Engineer: What surface of the target does the binder cover?

Analyst: A mostly helical face of a Fido domain-containing protein from Desulfolutivibrio, where charged side chains flank a hydrophobic patch. Every structure and binding effect here is a judgment from computer modelling, with nothing measured.

Engineer: The target sequence is: MDTPFECVTLAEIVEANRRLITRFGGRHALMQPGSLEHALARVHGVIPGDPDLPTTTAKAAFLCLRLAQGHFFFDGNKRTAFWTCKATLHLNGFNLSLDTGDVVGRMVSMALKEMDVAAVECWLLTGLTRR

The starting nanobody, numbered sequentially rather than by an antibody scheme, is: EVQLVESGGGLVQPGGSLRLSCAASGFRRFFPNMAWFRQAPGKEREGVSGISDDGSSTYYADSVKGRFTISSDNAKNTVYLQMNSLRPEDTAVYYCARDDLGDGRLYRQSTYDYWGKGTLVTVSS

Structure prediction before any mutation:
């Protein structure tokens, strides 16, 4: 029934940032590699004592929020965050269809610390379908 | 091994129809955004049509709007281009390309990370 959770890798996230920077401008630099590694370890459930992320969508929401807020990269954090979330959901058998204007506004809200993981998950669920 | 394989090209008379297919294999489990490009003899490669990874958004170059329809079958990892009302100026090698960073819109060819080998479409009497 359940397949194991799959996530995009650190290398894939870094490469996505590089390509997004090439397309939209800015500077490609991974400023906080340890923080990115920690966020990935968290969604794989290998960090004792951390709060539970019980669903695939909760894990994707957490990654989206952490990458949008955490300044892991010099530039492109919001775009990289949304890509990471969408790509991870795709790996787990989901499609995500959200209005482009709504995505822009929500990513800004995350970066401004106006959303928590639960709010991000609820938002993702409005556009989520099985593939 | 990651592959994009186009098929369905051929010779057709003006006003005719062809359906191109692009089958993707070897990618990780997600279906990326896809586009069709074409290159006519002596011309630069140009975008023809694009589709978002969930199939919900489609985009067309002005020269093909109303005549071409892009679609996808995510279960088969395949993208299609239905070409109707074909004209001699549609003669070109048609390529499919992947862009998992995009939203299905047509971008410069340098933004696409994988390309097929192409399939030839000839529209001639």
């Amino acid at each position: 029934m359940d397949t194991p959770f799959e996530c995009v890798t650190l290398a894939e996230i870094v490469e996505a940032n590089r390509r997004l920077i090439t397309r939209f401008g800015g500077r490609h630099a991974l400023m906080q590699p340890g923080s990115l590694e920690h966020a990935l370890a968290r969604v794989h459930g290998v960090i004792p004592g951390d709060p539970d992320l019980p669903t695939t969508t909760a894990k994707a929401a957490f990654l989206c929020l952490r990458l949008a807020q955490g300044h892991f990269f010099f530039d492109g954090n919001k775009r990289t965050a949304f890509w990471t979330c969408k790509a991870t959901l795709h790996l787990n058998g989901f499609n995500l269809s959200l209005d482009t204007g709504d995505v822009v506004g929500r990513m800004v809200s995350m970066a401004l610390k106006e959303m928590d993981v639960a709010a991000v998950e609820c938002w993702l669920l409005t556009g989520l379908t099985r593939r | 091994e990651v592959q994009l394989v186009e098929s369905g090209g051929g010779l057709v008379q003006p006003g005719g129809s062809l359906r191109l297919s692009c089958a993707a294999s070897g990618f990780r489990r997600f279906f990326p955004n896809m586009a069709w490009f074409r290159q006519a003899p002596g011309k630069e490669r140009e975008g023809v049509s694009g589709i978002s990874d969930d199939g919900s958004s489609t985009y067309y170059a002005d020269s093909v709007k109303g005549r071409f329809t892009i679609s996808s079958d995510n279960a088969k990892n395949t993208v299609y281009l239905q070409m109707n009302s074909l004209r001699p100026e549609d003669t070109a090698v048609y390529y499919c390309a992947r862009d998992d960073l995009g939203d299905g819109r047509l971008y410069r060819q340098s933004t696409y990370d994988y390309w097929g080998k192409g399939t030839l479409v000839t529209v001639s009497s």

I begin with R29E and S52N. In the binder's CDR1, Arg29 forms a salt bridge with target Glu6 and rests on Leu91, while Ser52 in CDR2 has no steady contact. Should I expect a boost in binding?

Analyst: No, expect a decline. The variant has no reliable pose, so its contacts are unknown. Reversing the charge near Glu6 may hurt in this setting, but Asn52 could also be responsible.

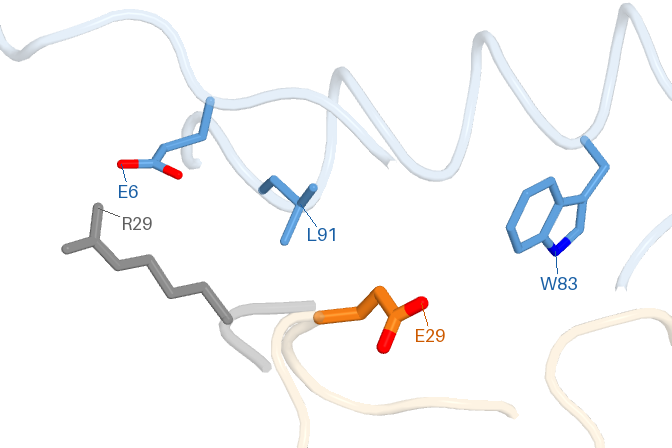
R29E near target Glu6, Trp83 and Leu91, with the old side chain gray, the new one orange and target residues blue. Dashes in these pictures mark polar contacts in a single prediction; some don't hold up in repeat predictions, and the text doesn't count them.

Engineer: Take R29E with Y107D, which replaces a CDR3 tyrosine lying against target Arg23. Assuming it were built, would it beat the starting design?

Analyst: Probably not; it is predicted to fall far short. Its placement is uncertain. Aspartate suits an arginine in charge, but may be a poor substitute for the ring's broad surface.

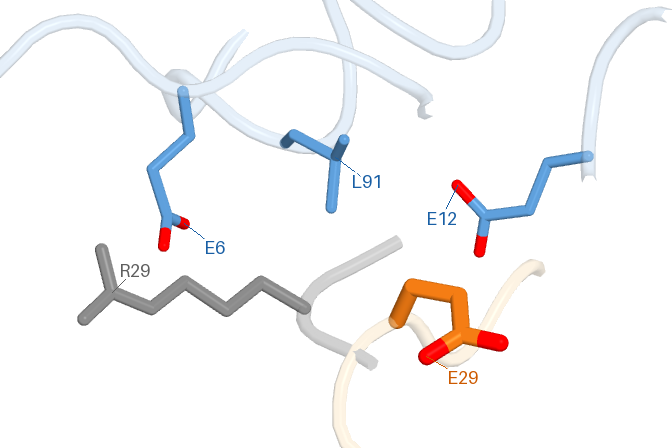
R29E laid onto the earlier pose, with target Glu6, Glu12 and Leu91.

Engineer: What about R28L and F30P in CDR1? Arg28 pairs with target Glu12 and hydrogen-bonds to the Cys7 backbone, and both it and Phe30 touch Leu91. Harmful or helpful?

Analyst: Very harmful, by prediction, with no dependable pose. Leucine cannot make arginine's polar bonds, and proline removes an aromatic ring while constraining the loop, so either could explain it.

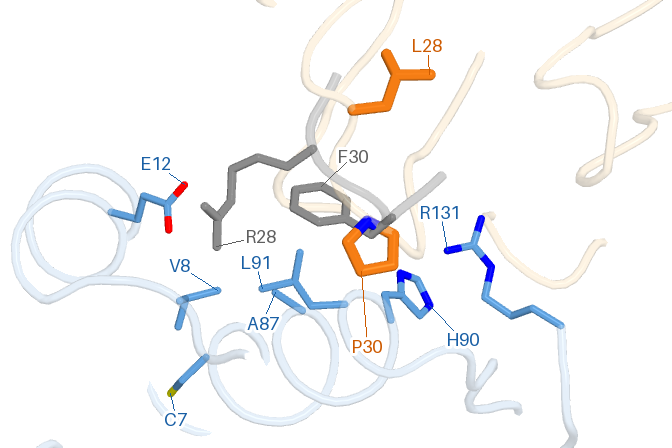
R28L and F30P laid onto the earlier pose, with target Cys7, Glu12 and Leu91.

Engineer: Now R29E with D100T. Asp100 in CDR3 has a salt bridge to target Arg19 and a backbone hydrogen bond to Trp83. Is binding lost?

Analyst: Predicted binding declines, and the pose is unresolved. Both mutations give up an existing charge pair, a plausible cost that I cannot divide between them.

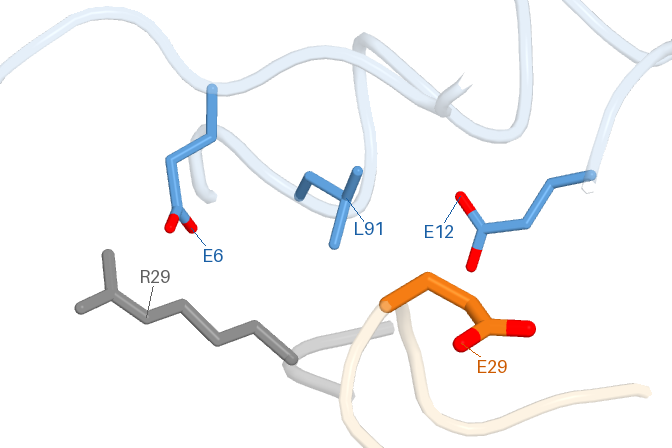
R29E laid onto the earlier pose, beside target Glu6, Glu12 and Leu91.

Engineer: Consider F31L and T111R. Phe31 in CDR1 only grazes target His90 and Arg131, and the backbone of Thr111 in CDR3 bonds to Arg19 and Arg23. Should I expect tighter binding?

Analyst: No, expect it to weaken. No trustworthy pose emerges, though adding an arginine beside two target arginines could cause repulsion.

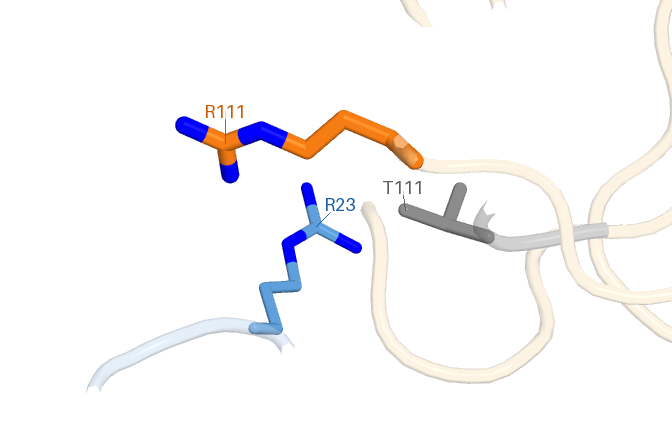
T111R beside target Arg23.

Engineer: Suppose a design has D99S and D100K. Both CDR3 aspartates pair with target Arg19, and Asp99 also with Arg23. Would it outperform the start?

Analyst: Probably not; predicted binding is much poorer. The model cannot place it confidently. Removing two negative charges and adding a positive one likely spoils the match to those arginines.

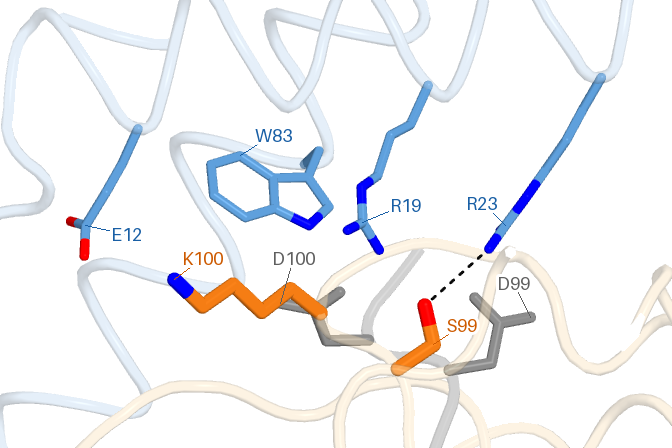
D99S and D100K with target Glu12, Arg19, Arg23 and Trp83.

Engineer: Do G104E and T111N harm or help? Gly104 in CDR3 has no regular partner, and Thr111 has those backbone bonds to target Arg19 and Arg23.

Analyst: They are predicted to help greatly, and this becomes the working design. Glu104 hydrogen-bonds to target Thr100. Asn111 keeps the backbone bond to Arg23 and adds another hydrogen bond and packing there, perhaps because its neutral amide can accept a bond from arginine. Either mutation may drive the gain.

Elsewhere, binder Phe30 gains a backbone bond to His90 and Phe31 settles on Trp83. CDR2 loses contacts with Lys86, His90 and Ser97, and binder Arg29 now lies near the like-charged target Arg131.

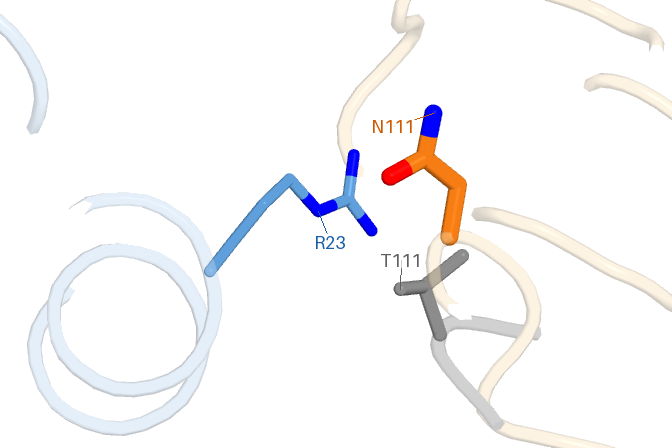
T111N beside target Arg23.

Engineer: Onto that I add R28W and L101Y. Arg28 now pairs with target Glu6 and Glu12, while Leu101 in CDR3 nestles among Arg19, Leu20, Arg23 and Trp83. Does binding suffer?

Analyst: Yes, severely, in the prediction, and no clear pose remains. Tryptophan cannot form those salt bridges, and tyrosine may be too bulky for leucine's niche.

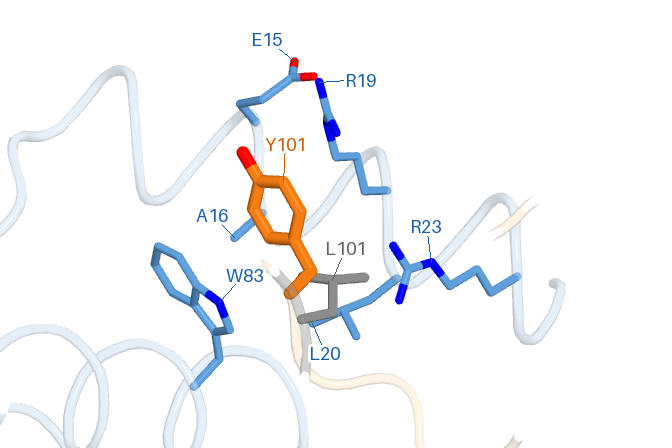
L101Y among target Ala16, Arg19, Leu20, Arg23 and Trp83.

Engineer: Should I expect a boost from D99S and N111K? Asp99 has a salt bridge to target Arg23, which Asn111 also bonds to and leans on.

Analyst: No, expect a steep decline. Ser99 offers Arg23 only a hydrogen bond, and Lys111 keeps the backbone bond and packing but loses the extra hydrogen bond. Binder Asp103 also loses its salt bridge to Arg23, and Leu101 slips off Trp83. Although Asp100 regains Arg19, CDR3 is probably now too positive for this patch.

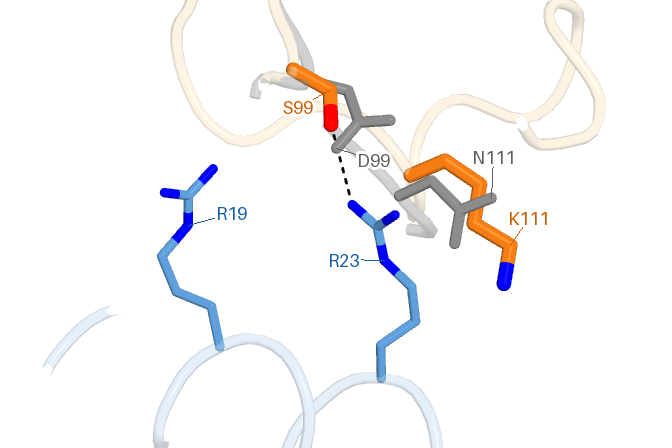
D99S and N111K with target Arg19 and Arg23.

Engineer: Next, R29H and F31Y. Arg29 sits near target Arg131, and Phe31 covers Trp83, Lys86, Ala87 and His90. If built, would this beat the working design?

Analyst: Probably not; it is expected to fall short. His29 merely brushes His90 and Leu91. Tyr31 bonds to His90 through its backbone but packs only there, perhaps because its hydroxyl fits the old site poorly. The lost packing may outweigh CDR2's recovered contacts with Lys86 and Ser97.

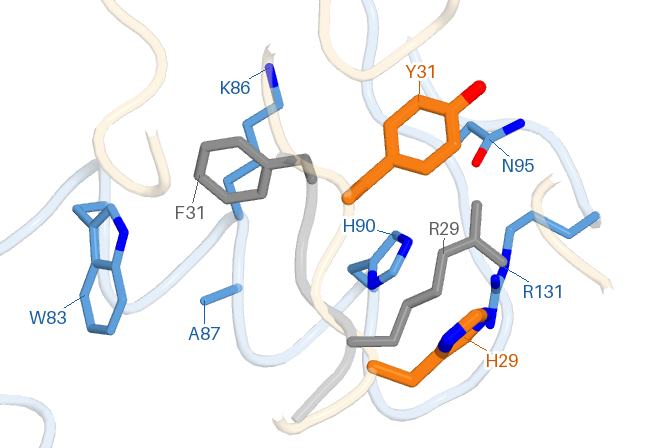
R29H and F31Y with target Trp83, Lys86, Ala87, His90 and Arg131.

Engineer: Are D100T and E104R harmful or helpful? Binder Asp100 bonds through its backbone to target Trp83, and Glu104 bonds to the target's Thr100.

Analyst: Harmful, as modelled. The new threonine preserves the backbone bond, but Arg104 hardly reaches the target's Thr100, and Phe30 loses its bond to His90. Stripping negative charge from CDR3 may again be the problem.

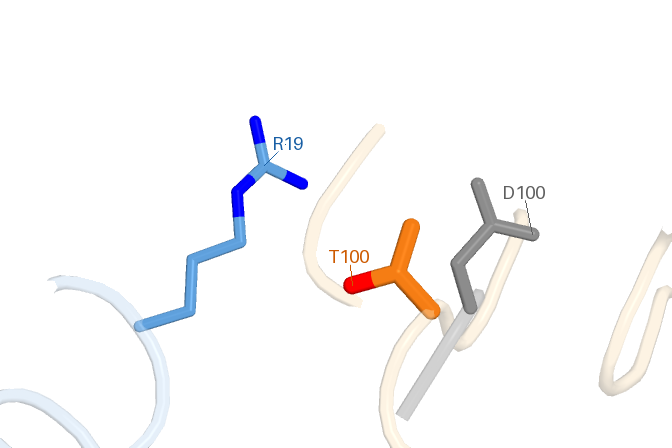
D100T near target Arg19.

Engineer: Is binding lost with D54E and D103N? Asp54 in CDR2 has no lasting contact here, and Asp103 in CDR3 pairs with target Arg23.

Analyst: Yes, predicted binding drops. The longer Glu54 reaches Lys86 for a salt bridge, but Asn103 gives Arg23 only a neutral hydrogen bond and packing, and Leu101 loses contact with that arginine. This suggests the Arg23 region matters more than a new CDR2 charge pair.

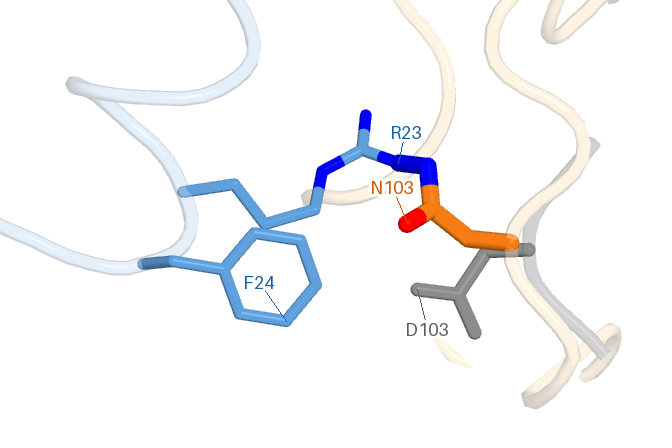
D103N with target Arg23 and Phe24.

Engineer: Should I expect a gain from R29F and D99N? Arg29 is still near target Arg131, and Asp99 pairs with Arg23.

Analyst: No, expect weaker binding. Phe29 spreads over Val8, Trp83, Ala87 and Leu91, but binder Phe30 loses Leu91, so the rings may be competing. Asn99 scarcely touches Arg23. Salt bridges regained by Asp53 and Asp100 apparently do not compensate.

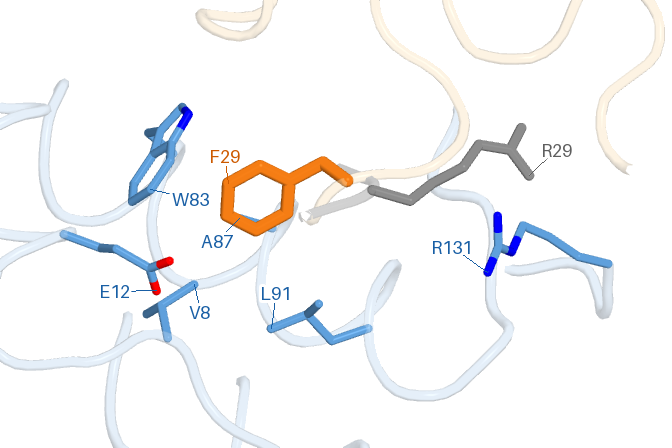
R29F with target Val8, Trp83, Ala87, Leu91 and Arg131.

Engineer: Then F31P and R105P. Phe31 lies across target Trp83, Lys86, Ala87 and His90, and Arg105 in CDR3 skims Phe24. Were it built, would it beat the working design?

Analyst: Most likely, yes, by prediction, so both mutations carry forward. Pro31 keeps all those partners except Trp83, and Pro105 makes no steady contact. Binder Arg29 gains a salt bridge to Glu6 and bonds to His90 and Leu91, while Phe30 and Asn111 each lose a hydrogen bond. The prolines may stiffen the loops favorably, or shedding a positive charge from CDR3 may help.

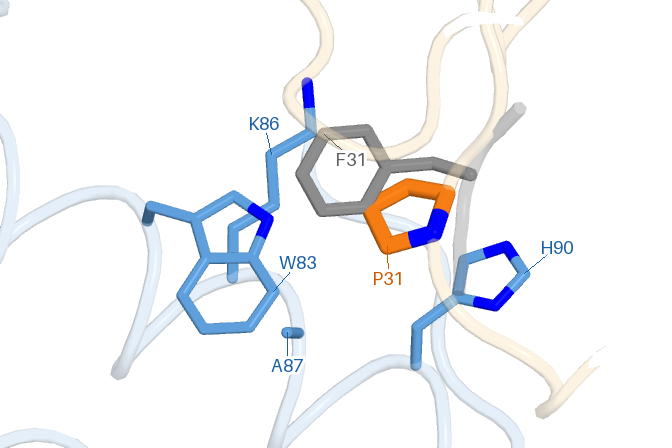
F31P with target Trp83, Lys86, Ala87 and His90.

Engineer: How about R29E and P32R in CDR1? Arg29 now contacts target Glu6, His90 and Leu91 and remains near Arg131. Pro32 has no steady partner. Harmful or helpful?

Analyst: Helpful, the prediction says, making this the working design. Glu29 gives up Glu6 and Leu91, keeps the backbone bond to His90 and forms a salt bridge with Arg131. Arg32 finds no steady partner, and CDR2 trades Lys86 and Ser97 for a bond to His90.

Turning repulsion into attraction is a plausible reason. R29E appeared in losing designs with other companion mutations and a different parent, so its value may depend on context, and Arg32 could contribute indirectly.

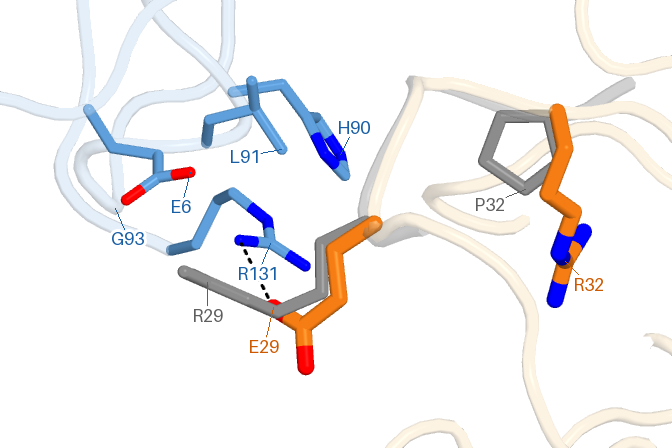
R29E and P32R with target Glu6, His90, Leu91 and Arg131.

Engineer: Is binding lost with L101S and D103N? Leu101 fits among target Ala16, Arg19, Leu20, Arg23 and Trp83, while Asp103 now only brushes Leu20, Arg23 and Phe24.

Analyst: Yes, predicted binding falls sharply. Asn103 lies against Arg23, but Ser101 makes only faint contacts. A small polar side chain probably leaves the hydrophobic niche unfilled, though the lost charge at 103 may add to the cost.

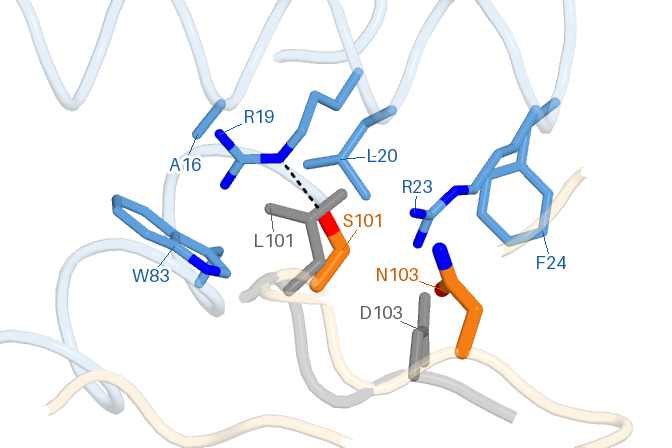
L101S and D103N with target Ala16, Arg19, Leu20, Arg23, Phe24 and Trp83.

Engineer: Should I expect F30G and D54V to boost binding? Phe30 contacts target Val8, Glu12, Trp83, Ala87 and Leu91, and Asp54 lightly touches Asn95 and Ser97.

Analyst: No, expect a large decline, with no settled pose. Glycine removes the ring from the hydrophobic patch and loosens the loop. That seems the likelier cause, though Val54 is not tested alone.

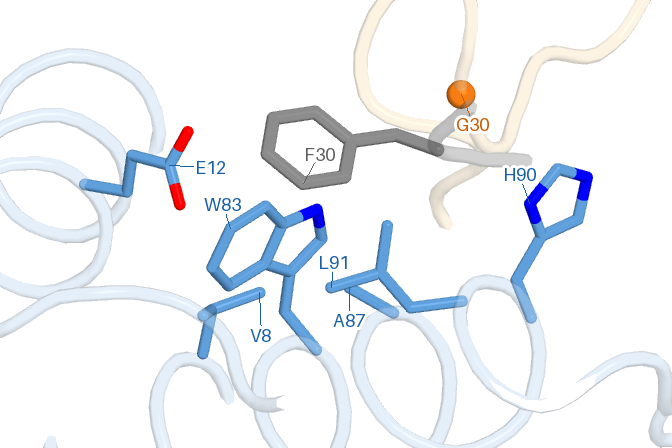
F30G with target Val8, Glu12, Trp83, Ala87, His90 and Leu91.

Engineer: Which design comes out best overall?

Analyst: The one carrying R29E, F31P, P32R, G104E, R105P and T111N. It has a confidently modelled interface and is predicted to bind far better than the start.

Its sequence is: EVQLVESGGGLVQPGGSLRLSCAASGFREFPRNMAWFRQAPGKEREGVSGISDDGSSTYYADSVKGRFTISSDNAKNTVYLQMNSLRPEDTAVYYCARDDLGDEPLYRQSNYDYWGKGTLVTVSS

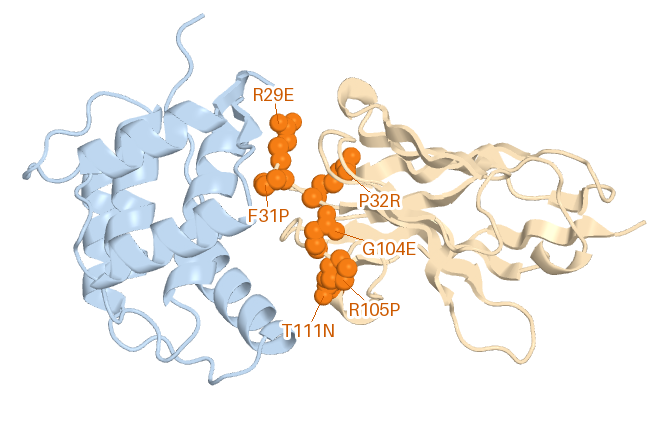
The final complex, with the target pale blue, the binder pale orange and side chains that differ from the start as orange spheres.

Engineer: What does this target want from a binder?

Analyst: The predictions favor two hydrophobic anchors with matched charges around them, though paired mutations leave each position's share uncertain. In CDR1, an aromatic Phe30 covers target Val8, Trp83, Ala87 and Leu91, with a compact Pro31 against Lys86 and His90. Arg28 supplies positive charge for Glu6 and Glu12, and in this setting Glu29 complements Arg131.

In CDR3, they favor a medium-sized hydrophobe, Leu101, beside target Leu20 and Trp83. Acidic Asp99 and Asp113 meet Arg19, with Asp99 and neutral Asn111 holding Arg23, and the backbone of Asp100 bonds to Trp83. CDR2 contacts come and go and seem secondary.

The predictions argue against making CDR3 more positive or removing its acids, replacing Arg28 with a hydrophobe, taking away Phe30's ring, or swapping Leu101 for something much larger or small and polar.